User: Which surface of the bacterial ChrR-like cupin domain-containing protein does this 73-residue minibinder cover?

Target: MLSSSTLTDTREHSILNDGSKIVRCDLVPWTRLSAPGLEGISYKILNFDEDRGYMVLVNTFAPKARFAPHKHLAQVEVFMLEGSFFYDNGKVFANDYMAEAGGVTHAPATDEGALMLTILHGPLQILNEEGNVAATVGIDEMYELARANNAVAHLRRKYHRATSSPT

Starting binder: SNDDTVEALIKAATAIYKNKGPDAAYAFRDASLDKIQRMADAAGGAEDQRRQRLHKQLEANMKLLMTMLENLQ

This is the structural model for those sequences.
């Protein structure tokens, strides 16, 4: 007989017997980006797949945030939870879904702030003023910032950088 | 907050890189990390833990910053 009362009643992250994963998003600290052109952008990594190269985030944009021009190397899926953001050719509101085309350069912005679920199917390239690649940001880069912020307790890397002995 | 401190130091390092070049920016990064470590060593309890986290946050954010600044070619 299936009943909720027979389950562990903990509000912790968990991996079920079938390998399914439950992430308690409220337990994940926000990681703030601070590099030039990334101010006011924060994220939580919910999950990633290093073999397929995708990453699932919750993002927040502070009011008046402007994201530097960047190119996503693959599709980005967004579900808007709160607020809005806009491009030079469109605006996305709460409860909207957007599939951003891969290979397109854009610079999203918000006036009121935004909260969204984001699925990145590949890395992004942050561009300089000349339109050249200043950085490529993928799972490795996002994980490293989040790890430094103690925001990765629910995550397990399959492939580690070998910069020093783990301890 | 740690986030505000990291943001301020990242802005300073960016300006130093642009005005004085990469060697000066790397020196500023190292001096900033060293200062935070000394402050953490002098603190106890929760303040020590906060400053150790600040050190890690700054180190990771400086790595991204320097990558962005160096890859302008």

Expert: It covers target strand residue R32 and the nearby loop at S34 to P36, a stretch of loop and strand around N128 and A134, and a helix bearing L145, A148 and N149. Binder helix 1 lies by R32 and S34, while helix 3 spans the rest. All structures and outcomes here are computed predictions, with no binding measured in an experiment.

User: Taking the starting design as the baseline, what does D3Y do?

Expert: Binder D3, in helix 1, rests against target R32 and forms a salt bridge with it. The tyrosine variant underperforms the baseline by a wide margin in silico. It has no reliably predicted placement, so its contacts are unknown. Losing a negative charge beside arginine may be to blame, as may the bulk of the ring.

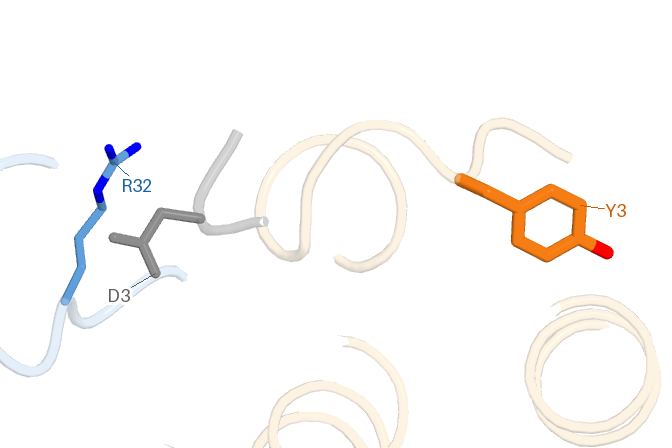
D3Y beside target R32, with the variant overlaid on the baseline pose, the old side chain in gray, the new one in orange and the target in blue. The close-ups each come from a single predicted structure, whose polar contacts are dashed; the description keeps to bonds found in a majority of the models.

User: What about R53N?

Expert: Binder R53, in helix 3, only grazes target A148, N149 and N150. This step comes out about level with the baseline, which stays in place. Asparagine still brushes A148 and N150, suggesting that arginine's length and charge add little at this edge.

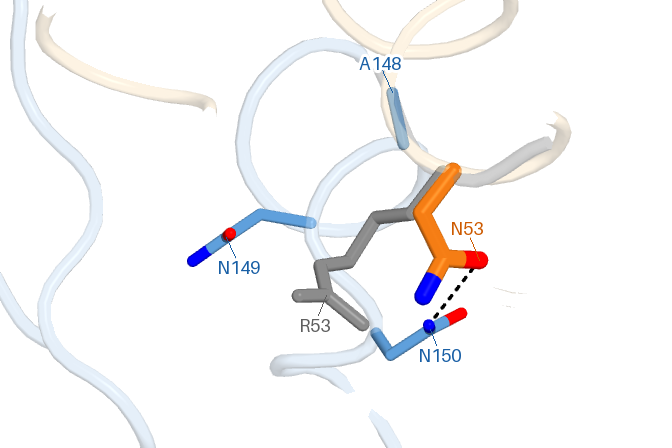
R53N near target A148, N149 and N150.

User: And A60R, further along that helix?

Expert: Binder A60 sits against target L145. With arginine there, the design badly underperforms in silico and settles into no dependable pose. A methyl group suits a close approach to leucine, whereas a long, charged side chain probably cannot fit without pushing the helices apart.

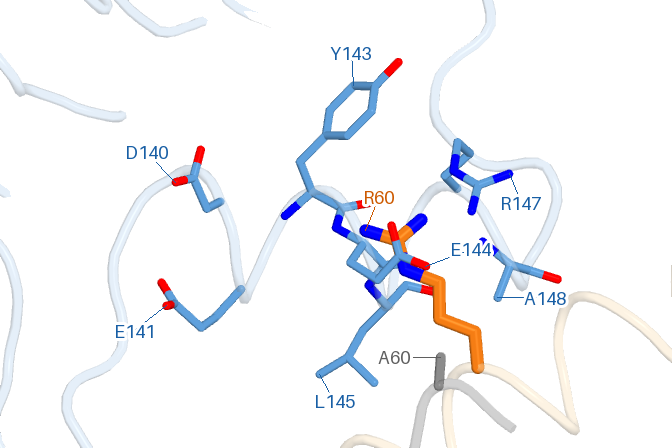
A60R overlaid on the baseline pose, with target residues including E144, L145 and A148.

User: How does K56L fare?

Expert: Binder K56, in helix 3, leans on target A148. The substitution underperforms in silico. Leucine touches A148 too, so the contacts do not explain the drop. Lysine's charge or flexibility may matter here.

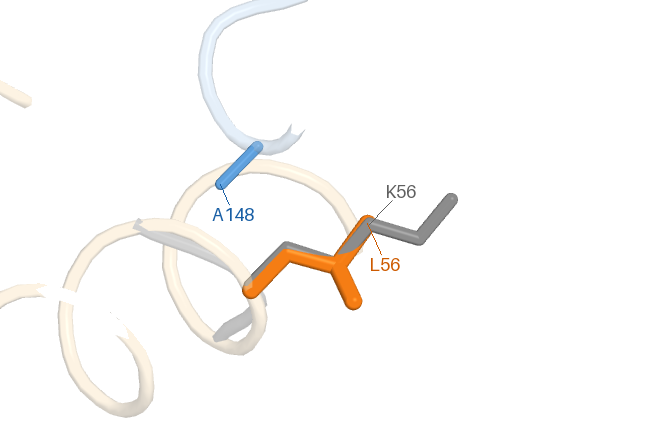
K56L next to target A148.

User: What happens when E7L and L64Y come together?

Expert: Binder E7, in helix 1, makes a salt bridge to target R32 and lies against S34. Binder L64, in helix 3, lightly touches target A135, V137 and L145. The pair heavily underperforms in silico, leaving the binder's placement uncertain. Leucine cannot keep the salt bridge, and tyrosine may crowd a nonpolar patch, but this step cannot separate the two effects.

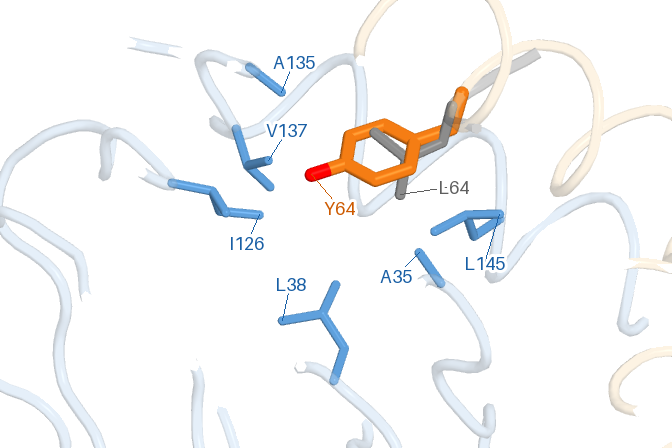
L64Y overlaid on the baseline pose, among target A35, L38, I126, A135, V137 and L145.

User: What does N71M do?

Expert: Binder N71, near the end of helix 3, nestles against target A134. In silico, methionine underperforms it by a long way. The modelled complex is too uncertain to read contacts from, though a short polar amide may suit this target strand better than a longer, nonpolar chain.

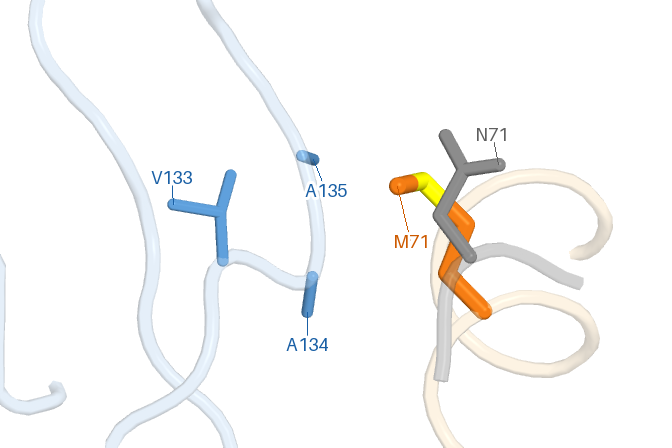
N71M beside target V133, A134 and A135.

User: How about R51L?

Expert: Binder R51 lies in helix 3 and has no consistent contact with the target. The variant strongly outperforms the baseline in silico and takes its place. Leucine has no consistent contact either, so the gain has no direct explanation at the interface. It might stabilize the binder's own fold.

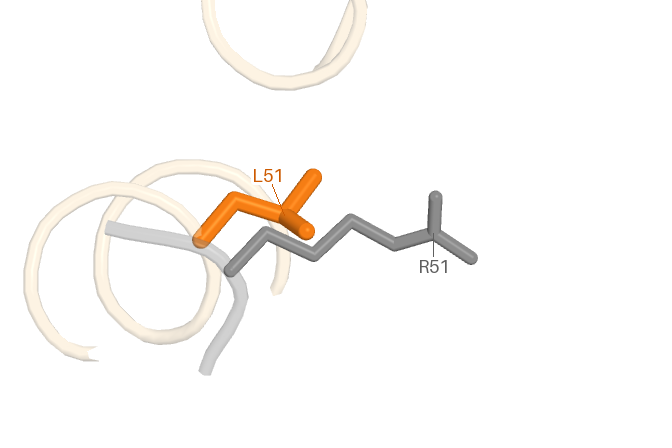
R51L, with no target residue close enough to be drawn.

User: With L51 carried forward, what does Q57V do?

Expert: Binder Q57, in helix 3, hydrogen-bonds to target N149. This substitution sharply underperforms the new baseline in silico. Valine still meets N149, but its side chain cannot form the hydrogen bond. That loss is a likely cause, and valine's beta branching is also less favorable in a helix.

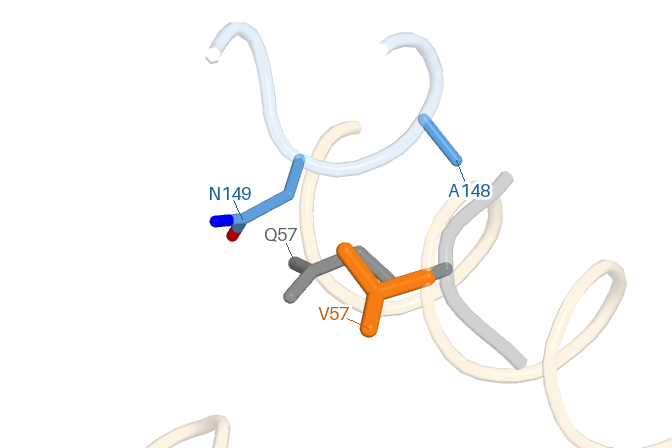
Q57V beside target A148 and N149.

User: And Q57I together with K63S?

Expert: Binder Q57 has that hydrogen bond to target N149, while binder K63, also in helix 3, just skims target S164. The combination greatly underperforms in silico, and no trustworthy pose emerges. Isoleucine is branched and nonpolar like valine, so position 57 is a plausible cause, although a cost from serine cannot be excluded.

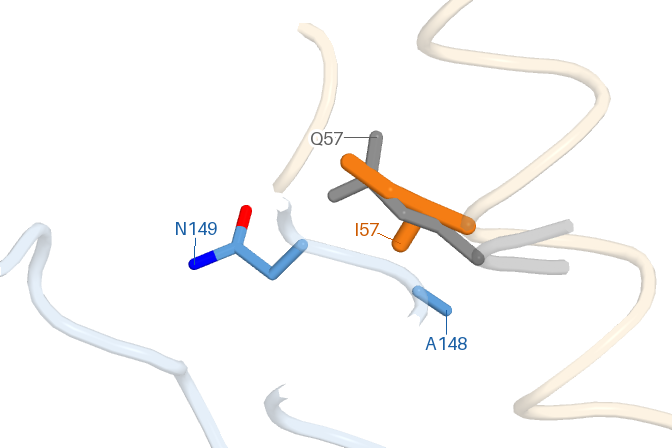
Q57I beside target A148 and N149.

User: What comes of K63R with L72S?

Expert: Binder K63 has only its glancing contact with target S164, and binder L72, at the end of helix 3, rests on target N128. Together the substitutions outperform the baseline in silico, and both are carried forward. R63 finds no steady partner, S72 faintly touches target N128, E130 and A134, and binder M68 gains a contact with A134. A smaller residue at 72 may let the helix end settle differently, but neither substitution can take the credit alone.

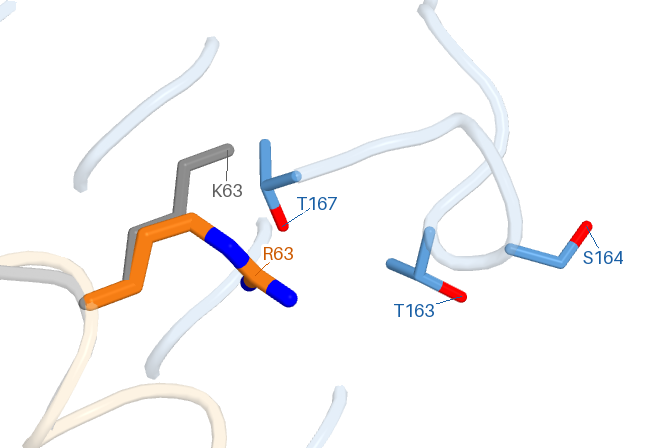
K63R with target T163, S164 and T167.

User: From there, what do R63M and N71I do?

Expert: Binder R63 has no lasting target contact. In this baseline, binder N71 both touches target A134 and hydrogen-bonds to its backbone. The variant underperforms severely in silico and cannot be placed with confidence. Isoleucine's side chain cannot make that bond, and the result echoes N71M, which points toward position 71 without clearing R63M.

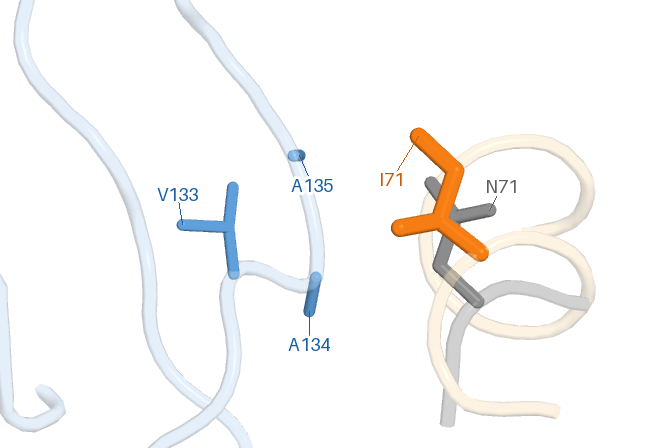
N71I beside target V133, A134 and A135.

User: Back in helix 1, how do D3E and E7I fare?

Expert: Binder D3 now lies against target R32 without a salt bridge, while binder E7 keeps its salt bridge to R32 and its contact with S34. In silico, this step underperforms by a large margin. Both new side chains touch R32, but the salt bridge and S34 contact from position 7 are gone. Those losses probably matter, though the longer acid at position 3 may contribute.

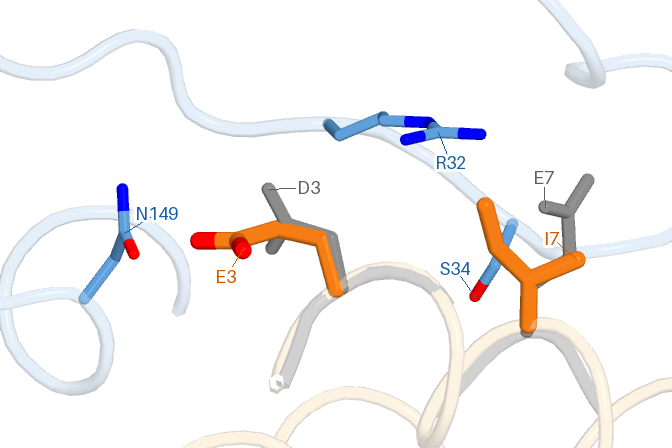
E7I and D3E with target R32, S34 and N149.

User: What about V6N?

Expert: Binder V6, in helix 1, scarcely reaches target S34. The asparagine variant underperforms in silico, even though it forms a hydrogen bond to S34. The bond may not repay the cost of stripping water from the amide, or the binder may miss valine's nonpolar packing.

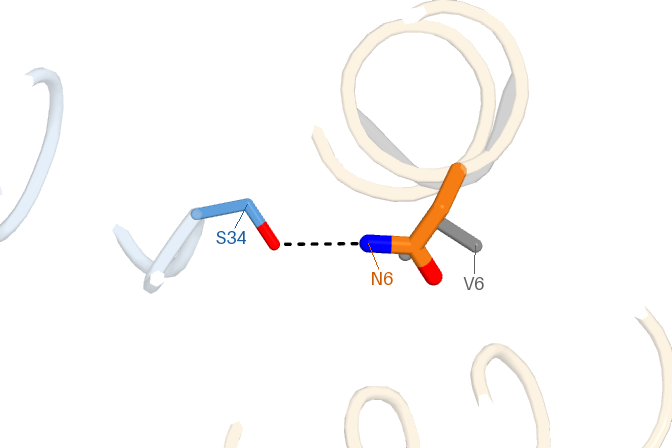
V6N next to target S34.

User: What does P22L do?

Expert: Binder P22 sits in helix 2, without any regular target contact. Leucine outperforms proline in silico and joins the baseline. It makes no regular contact either, so any reason must be inferred from the fold. Proline restricts the backbone and lacks an amide hydrogen, and leucine may let this helix form more readily.

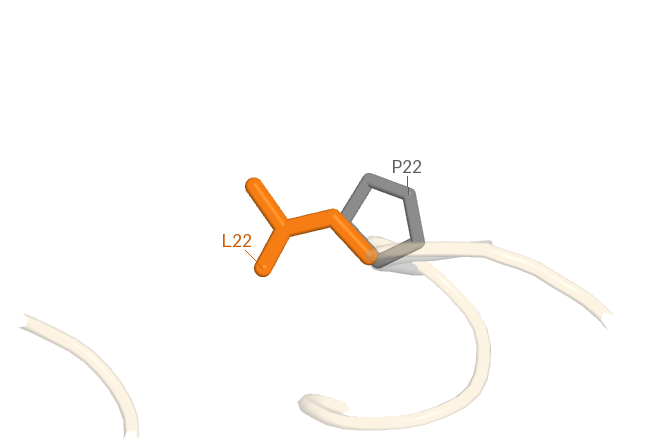
P22L, with no target residue near enough to appear.

User: How does that baseline respond to D3I with L64V?

Expert: Binder D3 touches target R32, and binder L64 now sits against target A35. The pair substantially underperforms in silico. I3 still touches R32, while V64 meets target L145 instead of A35. Binder A60 loses its contact with L145, and binder N61 gains a hydrogen bond to target S34. This suggests a less favorable seating of helix 3, although removing the acid at position 3 could also be responsible.

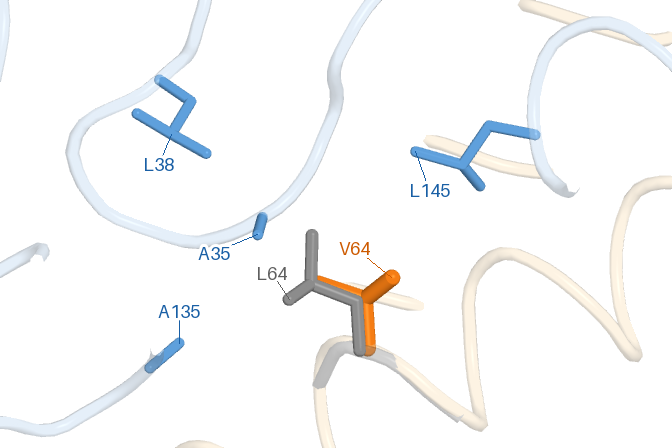
L64V among target A35, L38, A135 and L145.

User: And A42E?

Expert: Binder A42, in helix 2, makes no sustained contact with the target. The computed outcome is essentially unchanged, and the substitution is not kept. Glutamate also lacks a target partner. Elsewhere, binder N61 gains a hydrogen bond to target S34, with no evident benefit.

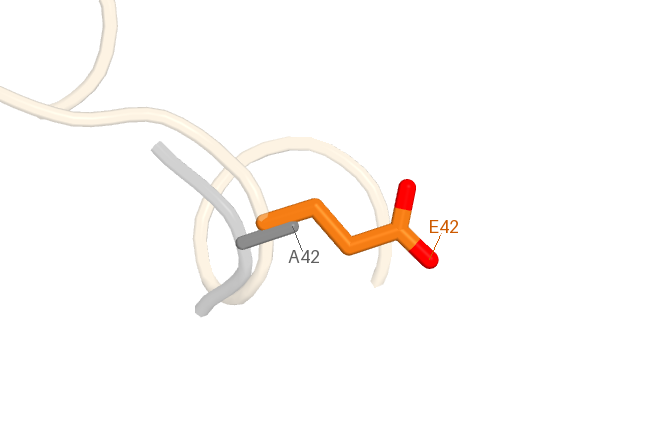
A42E, with no target residue within drawing distance.

User: What does K56R do?

Expert: Binder K56 still leans on target A148. Arginine roughly matches it in silico, so lysine stays. The A148 contact persists, and binder N71 gains a backbone hydrogen bond to target N128. Alongside K56L, this suggests that a long, positively charged side chain suits the position.

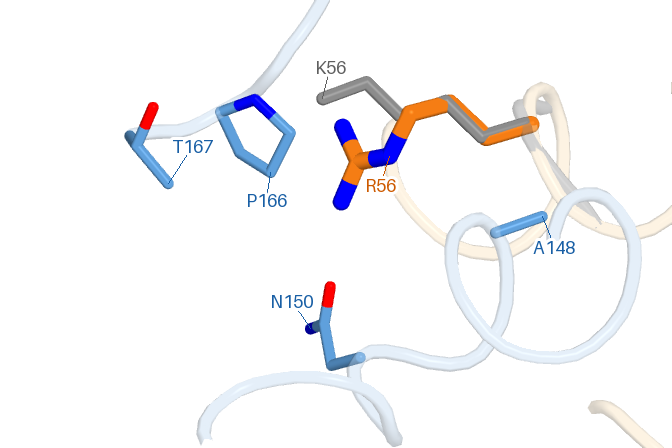
K56R with target A148, N150, P166 and T167.

User: Which design ranks highest overall?

Expert: The design carrying P22L, R51L, K63R and L72S, which far outperforms the start in silico and has a confidently predicted interface.

Its sequence: SNDDTVEALIKAATAIYKNKGLDAAYAFRDASLDKIQRMADAAGGAEDQRLQRLHKQLEANMRLLMTMLENSQ

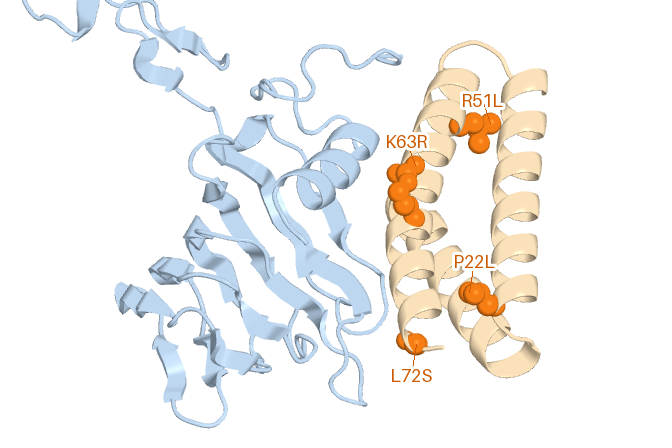
The whole final complex, with the target in pale blue, the binder in pale orange and the side chains that differ from the start as orange spheres.

User: So what does this target want from a binder?

Expert: In binder helix 1, the predictions favor acids around target R32, with D4 and E7 forming salt bridges and D3 lying alongside. Binder I10 and T14 cover target S34 and P36.

In helix 3, they favor a small residue at 60, which joins N61 against target L145, and nonpolar L64, L65 and M68 over target A35, P36 and A134. Amides appear to suit either side of this patch, where binder Q57 hydrogen-bonds to target N149 and binder N71 to the backbone of target A134. Lysine or arginine fits at 56, beside target A148. The roles of binder D4, I10, T14, N61, L65 and M68 rest on modelled contacts alone, since no step varies them.

The predictions disfavor tyrosine at 3, asparagine at 6, arginine at 60 and the nonpolar replacements tried at 56, 57 and 71. Removing the acid at 7 or resizing L64 also looks costly, though only in paired substitutions. An added hydrogen bond does not guarantee a gain. What the predictions favor is keeping the central contacts intact while adjusting the binder's rim and its positions away from the target, as with leucine at 22 and 51.